Reshaping a Helical Minibinder Against Archease

The surface at issue on Archease from Heimdallarchaeum consisted of an exposed helical face, mixing acidic and hydrophobic side chains, together with the neighboring loops and strands. All structures and binding outcomes described here were computed predictions, not measurements.

The target sequence was: MGNYRLLENETTGDFAFEAYGSSLEELFKYAGLATMSAMVDLSQLQGKQEYSFEIESPNLNMLFYEFLSELIFVKDVKMVFFTDFEIQIRENSGYKLHCKAKTTPIDNLKQDHFTDVKAATMHHLIVEKQGEQWYCKAILDL

The 73-residue binder began as: MEEEIEEVRKMLKIIKKEVYEKKIDPKEILESAIELYKELKKNHPKLAFIISYFIRELRDMAEYMERKEKKKQ

In silico complex, binder last:
Amino acid sequence: MGNYRLLENETTGDFAFEAYGSSLEELFKYAGLATMSAMVDLSQLQGKQEYSFEIESPNLNMLFYEFLSELIFVKDVKMVFFTDFEIQIRENSGYKLHCKAKTTPIDNLKQDHFTDVKAATMHHLIVEKQGEQWYCKAILDL
Amino acid sequence: MEEEIEEVRKMLKIIKKEVYEKKIDPKEILESAIELYKELKKNHPKLAFIISYFIRELRDMAEYMERKEKKKQ
Repeated sequence: MGNYRLLENETTGDFAFEAYGSSLEELFKYAGLATMSAMVDLSQLQGKQEYSFEIESPNLNMLFYEFLSELIFVKDVKMVFFTDFEIQIRENSGYKLHCKAKTTPIDNLKQDHFTDVKAATMHHLIVEKQGEQWYCKAILDL
Repeated sequence: MEEEIEEVRKMLKIIKKEVYEKKIDPKEILESAIELYKELKKNHPKLAFIISYFIRELRDMAEYMERKEKKKQ
């Protein structure tokens, strides 16, 4: 059972979220959705095009940081938001992630005002297993 | 320019992996990255943007690694 929620922050410059998933792939999917939801109403995203990427990292925390960072970077360079994440994660002397997701050009959206996420941060960033599910937390720099 | 941007991004991802694996000290490459940004910003703004983002990532990684790395005494 996966989900995410945005956490109340004490500063105007940051937003935090938590996410849960029954697998790492589900966890990363909801974390990606959490990141997009900080900027846009997800119901507005129609998924017109597709974007794929791969990440290799020595541990889960760095894999997670690089995943969020890739989404934010592509948002800035290609001016798109992501949905419909399809993620595969393999562990073999580290971690390899492959992600395929749908993209929606920001210019195609009816929403006039977007909070802009500038970066993910490593501050308080964590990925860990809690009982039968996976948990993550991240802070987004606005 | 789009092809060149993707090639640069691939190279930077390799460098970040080597930084995290402690094969490269992020502080050693930060100075070079800053000089490259300064060189690029007037004539190659998209590449300059990519390098500036990479600089931010390196700083964050350096701070994270310092906090996690207690002294090896």

Each variant was made from the best design so far, called the template, and compared with it.

The first variant changed Y to N at position 20, in binder helix 1, and D to K at position 60, in helix 3. The starting design could not be placed reliably on the target, so neither residue had known partners. Introducing the pair decreased predicted affinity. The variant also lacked a dependable placement, leaving the loss unexplained.

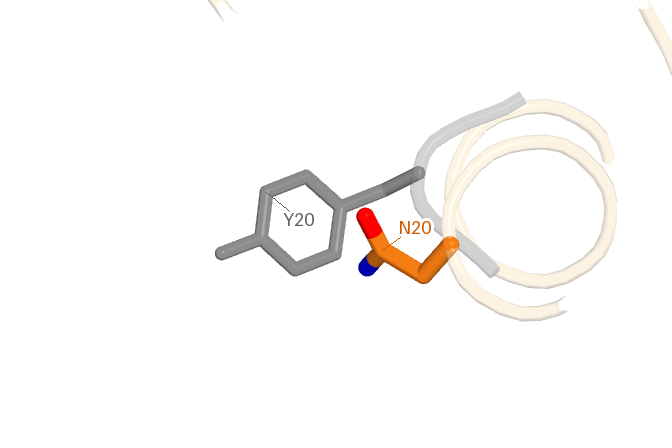
Y to N at position 20, with the old binder laid onto the new pose, the old side chain gray and the new orange; target residues, blue in close-ups, are too distant to appear. Throughout, dashed lines are the polar contacts of just the one model drawn; a bond that most other predictions lack is treated as absent in the text.

The second variant changed K to N at position 13, another helix 1 residue without assignable contacts. Relative to the template, the modeled interaction was weaker. No trustworthy complex emerged to suggest why.

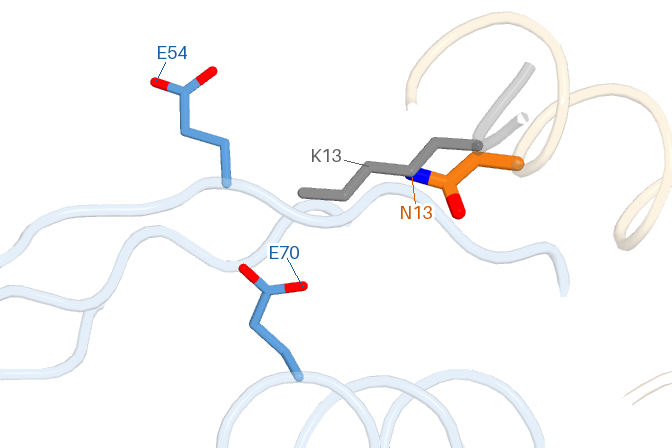
K to N at position 13, with target E54 and E70.

Next came R to K at position 9 and Y to K at position 53, whose partners were likewise unknown. With both present, the binder's hold was expected to loosen. Its position on the target remained uncertain.

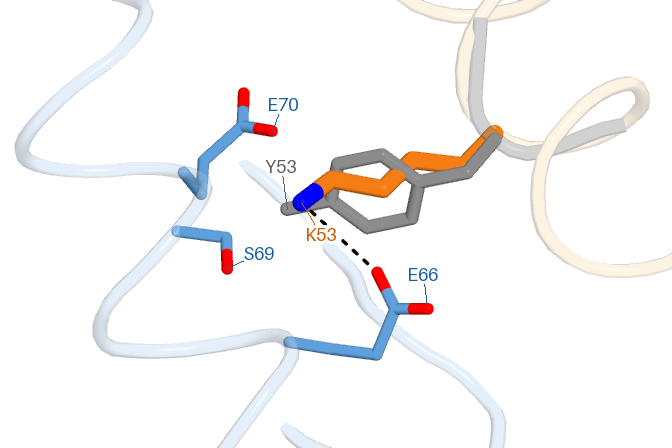
Y to K at position 53, with the old binder laid onto the new pose beside target E66, S69 and E70.

The fourth variant changed I to T at position 34, in helix 2, and M to I at position 61, in helix 3, again with no established contacts. In their presence, predicted binding was greatly enhanced, and this became the template. The binder now had a defined position, with I61 against target M62 and Y65, while T34 made no lasting contact. The branched isoleucine plausibly suited that hydrophobic patch, although neither replacement was tested alone.

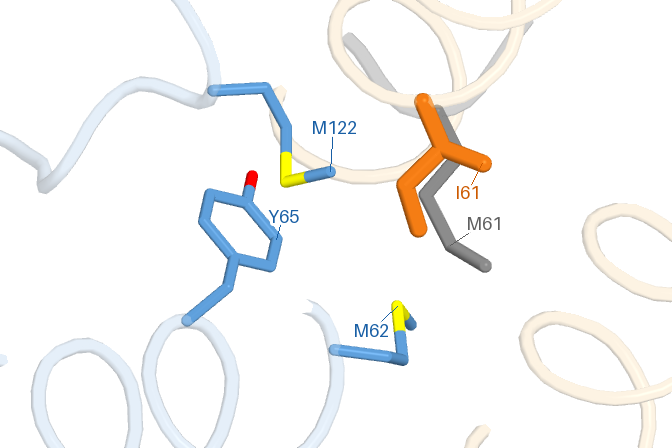
M to I at position 61, with target M62, Y65 and M122.

The fifth variant changed R to Y at position 9 and R to I at position 56. R9 had formed a salt bridge with target E70 and rested on F73, while R56 had touched target A119. Introducing these replacements sharply decreased predicted affinity. The binder lost its defined placement, perhaps partly because it had shed positive charge facing an acidic surface.

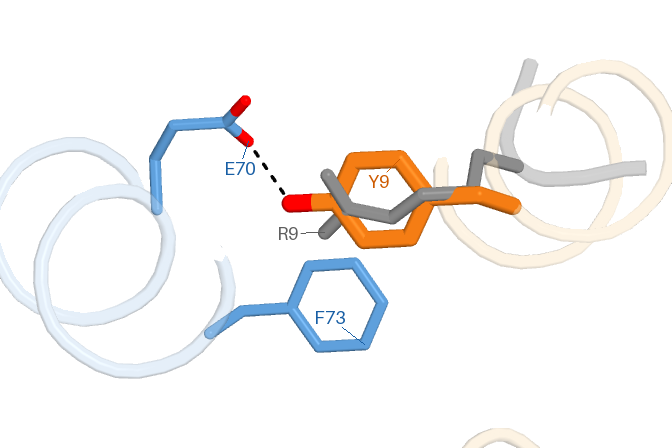
R to Y at position 9, with target E70 and F73.

The sixth variant changed F to Y at position 49, where the helix 3 ring had lain against target D76 and V77. The computed interaction was weaker than the template's. Y49 added contact with target F73 and a hydrogen bond to D76, while binder Y53 left D76 for target S69. Disturbing Y53 may have outweighed the gains, which included a salt bridge from binder E2 to target K78.

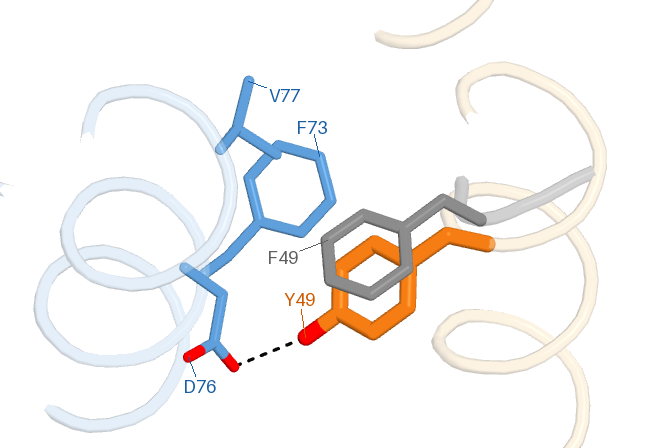
F to Y at position 49, with target F73, D76 and V77.

Another variant combined Y to H at position 20 with E to T at position 57. Y20 had covered target P58, N59 and M62, hydrogen bonding to N59, and E57 had leaned on target Y65. With this pair, the hold was expected to loosen greatly. No reliable complex remained, possibly because the smaller side chains covered these surfaces poorly.

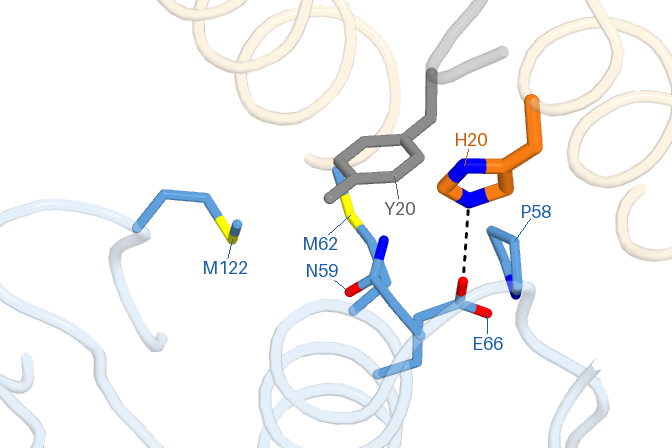
Y to H at position 20, with target P58, N59, M62, E66 and M122.

The eighth variant changed I to V at position 50, a helix 3 contact with target F73. With valine present, predicted binding was enhanced, and the replacement was carried forward. V50 still met F73, so the contacts did not explain the gain, though a smaller side chain may have fitted more easily.

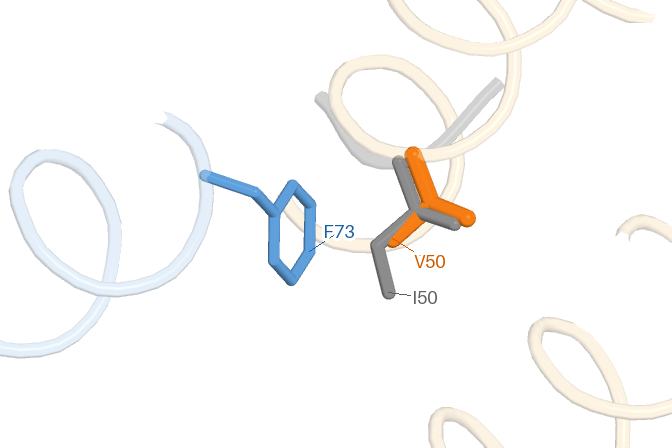
I to V at position 50, with target F73.

The same contact with target F73 was then altered by V to L at position 50. Introducing leucine decreased predicted affinity. L50 also reached F73, but valine had now outperformed both larger residues, suggesting that space there was limited.

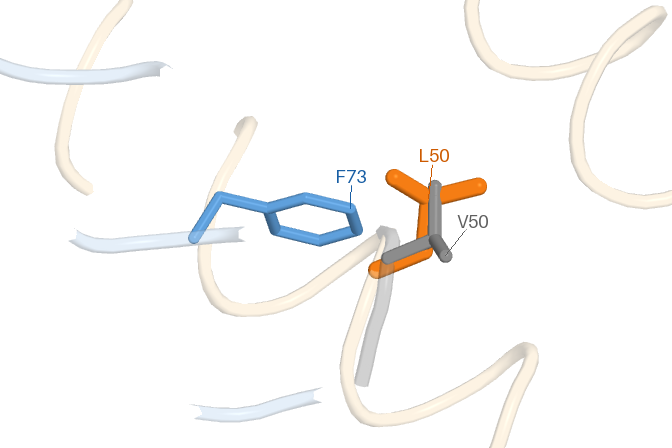
V to L at position 50, with target F73.

The tenth variant changed Y to S at position 20 and D to F at position 60. Y20 had covered target P58, N59 and M62. D60 had touched target T121 and M122, hydrogen bonding to Y65 and the M122 backbone. Relative to the template, the modeled interaction was far weaker. The binder could no longer be placed with confidence. Serine offers little packing surface and a phenyl ring cannot replace those hydrogen bonds, so either could have been responsible.

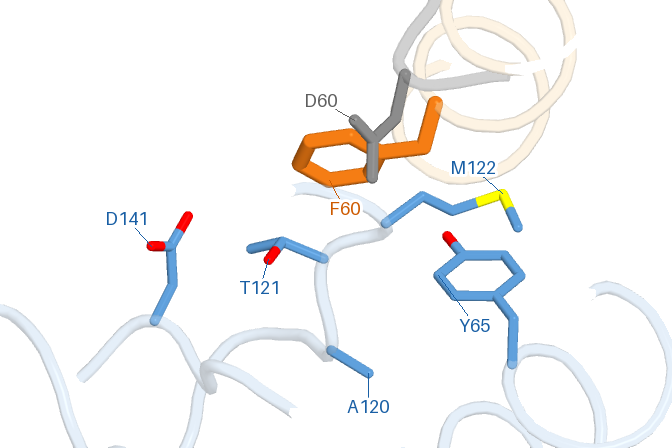
D to F at position 60, with target Y65, T121, M122 and D141.

Next were R to K at position 9 and E to Q at position 57. R9 had engaged target E70 and F73, while E57 had rested on target Y65 near the similarly charged E66. With both present, the hold was predicted to loosen. K9 kept its partners, but Q57 only grazed target Y65 and S69. New hydrogen bonds formed elsewhere, yet binder K13 lost its salt bridge to target E70, and binder Y20 and E21 lost packing on the target loop. This rearrangement may have offset any relief of charge repulsion.

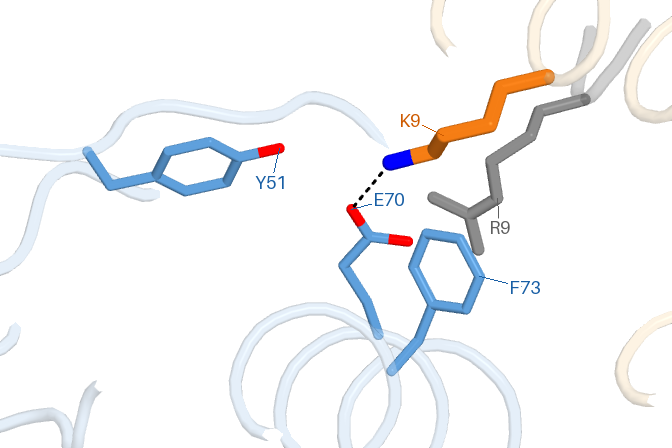
R to K at position 9, with target Y51, E70 and F73.

The twelfth variant changed K to R at position 13 and E to S at position 63, in helix 3. K13 had paired with target E70, whereas E63 had no regular partner. In their presence, computed binding was enhanced, giving a new template. R13 kept the salt bridge, S63 stayed unengaged, and binder D60 gained packing against target Y65. Arginine's broad charged group or the removal of an acid may have suited this negative surface.

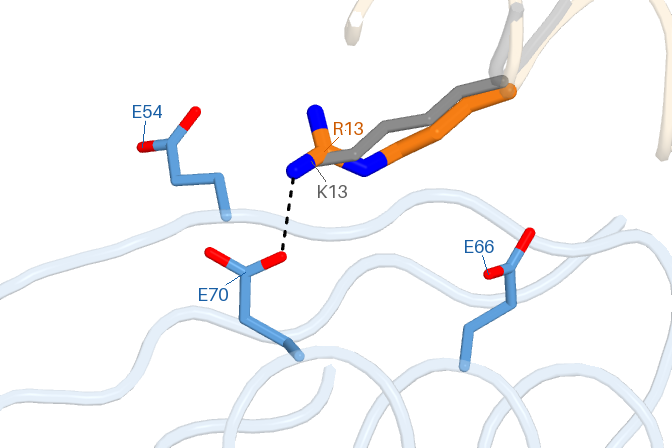
K to R at position 13, with target E54, E66 and E70.

The following variant changed K to A at position 17, which had touched target P58 from helix 1, and F to V at position 49, which had covered target F73, D76 and V77. Introducing both greatly increased predicted affinity, and both were retained. A17 still met P58, while V49 only brushed F73 and V77. Binder R13 gained contact with target E66, and binder E57 a backbone hydrogen bond with target Y65, although the bond from binder Y20 to target N59 and the packing of binder D60 on Y65 disappeared. Less bulk at one or both positions may have let the helices seat better.

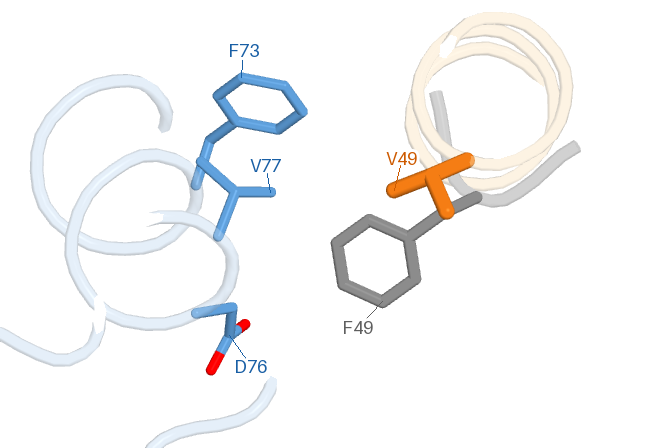
F to V at position 49, with target F73, D76 and V77.

The fourteenth variant paired R to K at position 9 with E to N at position 57. The old residues had met target E70 and F73, and target Y65, respectively. The predicted interaction was neither clearly stronger nor weaker, so the template stood. Those contacts survived, and while the repulsion with target E66 vanished, binder E6 approached target E70, possibly trading one unfavorable pairing for another.

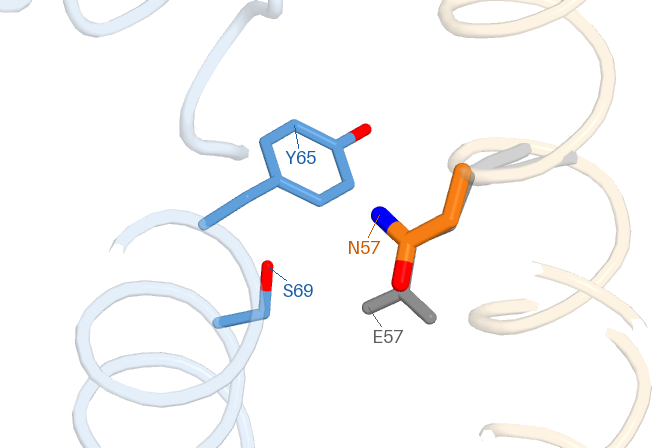
E to N at position 57, with target Y65 and S69.

E to N at position 57, beside target Y65, was then combined with R to E at position 67, where the helix 3 arginine had skimmed target H123. With these present, the hold was expected to stay about the same. N57 kept its Y65 contacts, and binder E67, S63 and Y64 formed hydrogen bonds with target H123. Such peripheral bonds may merely have replaced bonds to water.

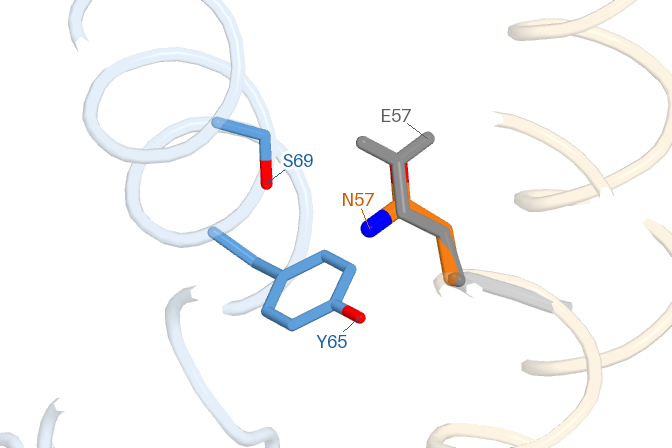
E to N at position 57, near target Y65 and S69.

The sixteenth variant isolated E to N at position 57, where glutamate had touched target Y65 and approached E66. Modeled binding appeared unaffected. N57 preserved the packing and backbone hydrogen bond with Y65, suggesting that the nearby like charge had cost little.

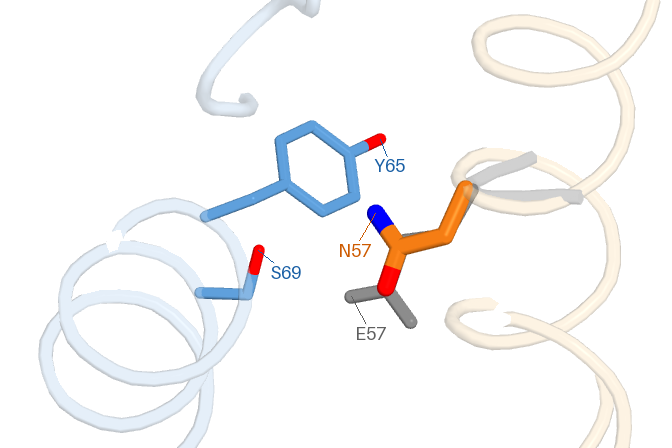
E to N at position 57, beside target Y65 and S69.

Another variant changed E to D at position 57, against target Y65, and K to R at position 72, unengaged at the end of helix 3. Introducing them left predicted affinity essentially unchanged. D57 stayed on Y65 and near target E66 but lost the backbone hydrogen bond, and R72 found no steady partner. A new bond from binder R56 to the backbone of target K118 may have compensated.

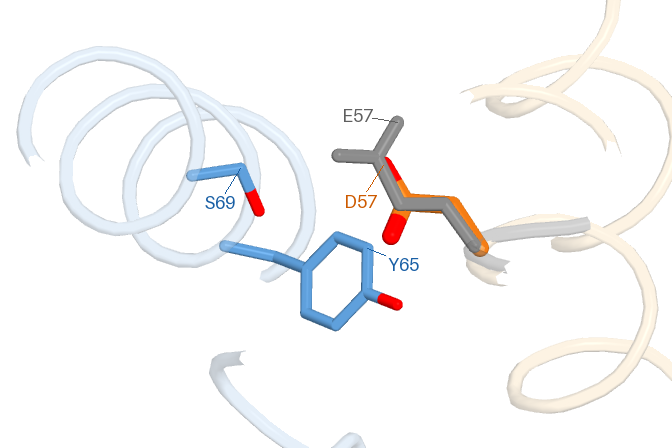
E to D at position 57, with target Y65 and S69.

The eighteenth variant changed R to Y at position 13 and Y to M at position 20. R13 had engaged target E66 and E70, and Y20 had spanned target N59, M62 and M122. Relative to the template, the computed interaction was much weaker. Y13 still touched E66 but offered E70 a hydrogen bond instead of a salt bridge, M20 reached only M62, and binder E57 lost its bond with target Y65. Lost charge pairing, reduced coverage or both were likely responsible.

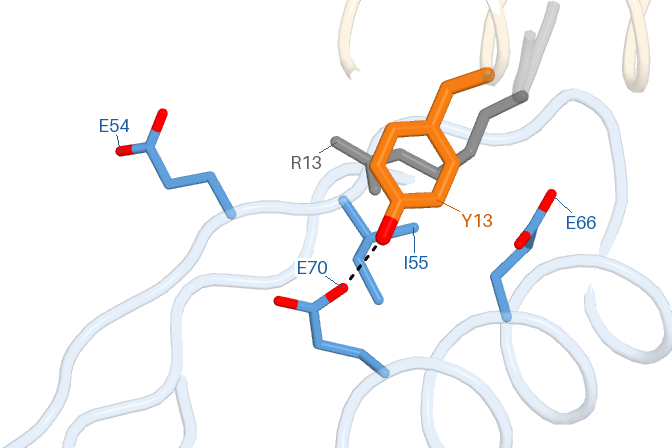
R to Y at position 13, with target E54, I55, E66 and E70.

The nineteenth variant changed R to K at position 56 and E to D at position 57. R56 had touched target A119 and formed a salt bridge with D141, while E57 had engaged target Y65. With both replacements, the predicted hold remained about the same. K56 stayed on A119 and exchanged the salt bridge for a hydrogen bond to the target K118 backbone, while D57 rested on Y65 without the hydrogen bond. Both positions apparently tolerated conservative changes.

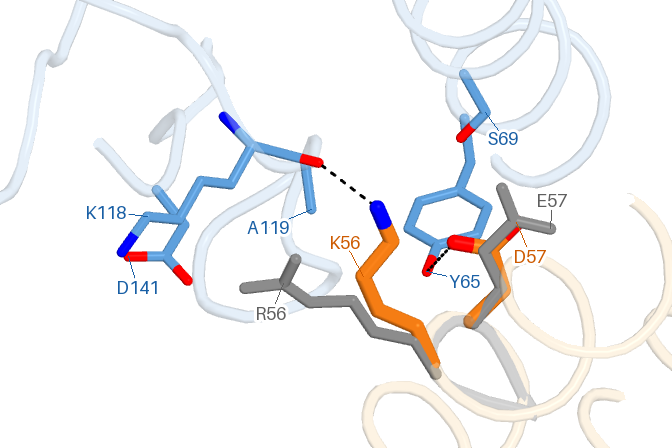
R to K at position 56 and E to D at position 57, with target Y65, S69, K118, A119 and D141.

The best design was therefore the thirteenth variant, carrying R13, A17, T34, V49, V50, I61 and S63. It was predicted to bind far better than the start, through a confidently modeled interface.

Its sequence was: MEEEIEEVRKMLRIIKAEVYEKKIDPKEILESATELYKELKKNHPKLAVVISYFIRELRDIASYMERKEKKKQ

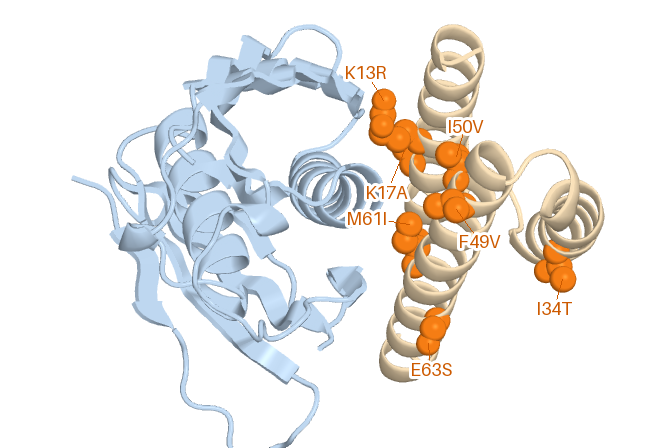
The whole final complex, with the target pale blue, the binder pale orange and side chains differing from the start as orange spheres.

The predictions favored an interface carried by binder helices 1 and 3. On helix 1, positive side chains at positions 9, 13 and 16 met target E70 and E66, while tyrosine at 20 covered target N59, M62 and M122. On helix 3, isoleucine at 61 and tyrosine at 64 joined the hydrophobic patch around target M122, aspartate at 60 hydrogen bonded to target Y65 and the M122 backbone, and tyrosine at 53 engaged target F73 and D76. Small side chains were favored at 50 and, jointly, at 17 and 49, although only valine at 50 showed its benefit in isolation. Position 56 accepted arginine or lysine, and 57 accepted glutamate, aspartate or asparagine. The predictions disfavored extra bulk at 50, tyrosine at 49, and combinations that removed binder Y20, D60 or the positive charges facing the target's acidic helix.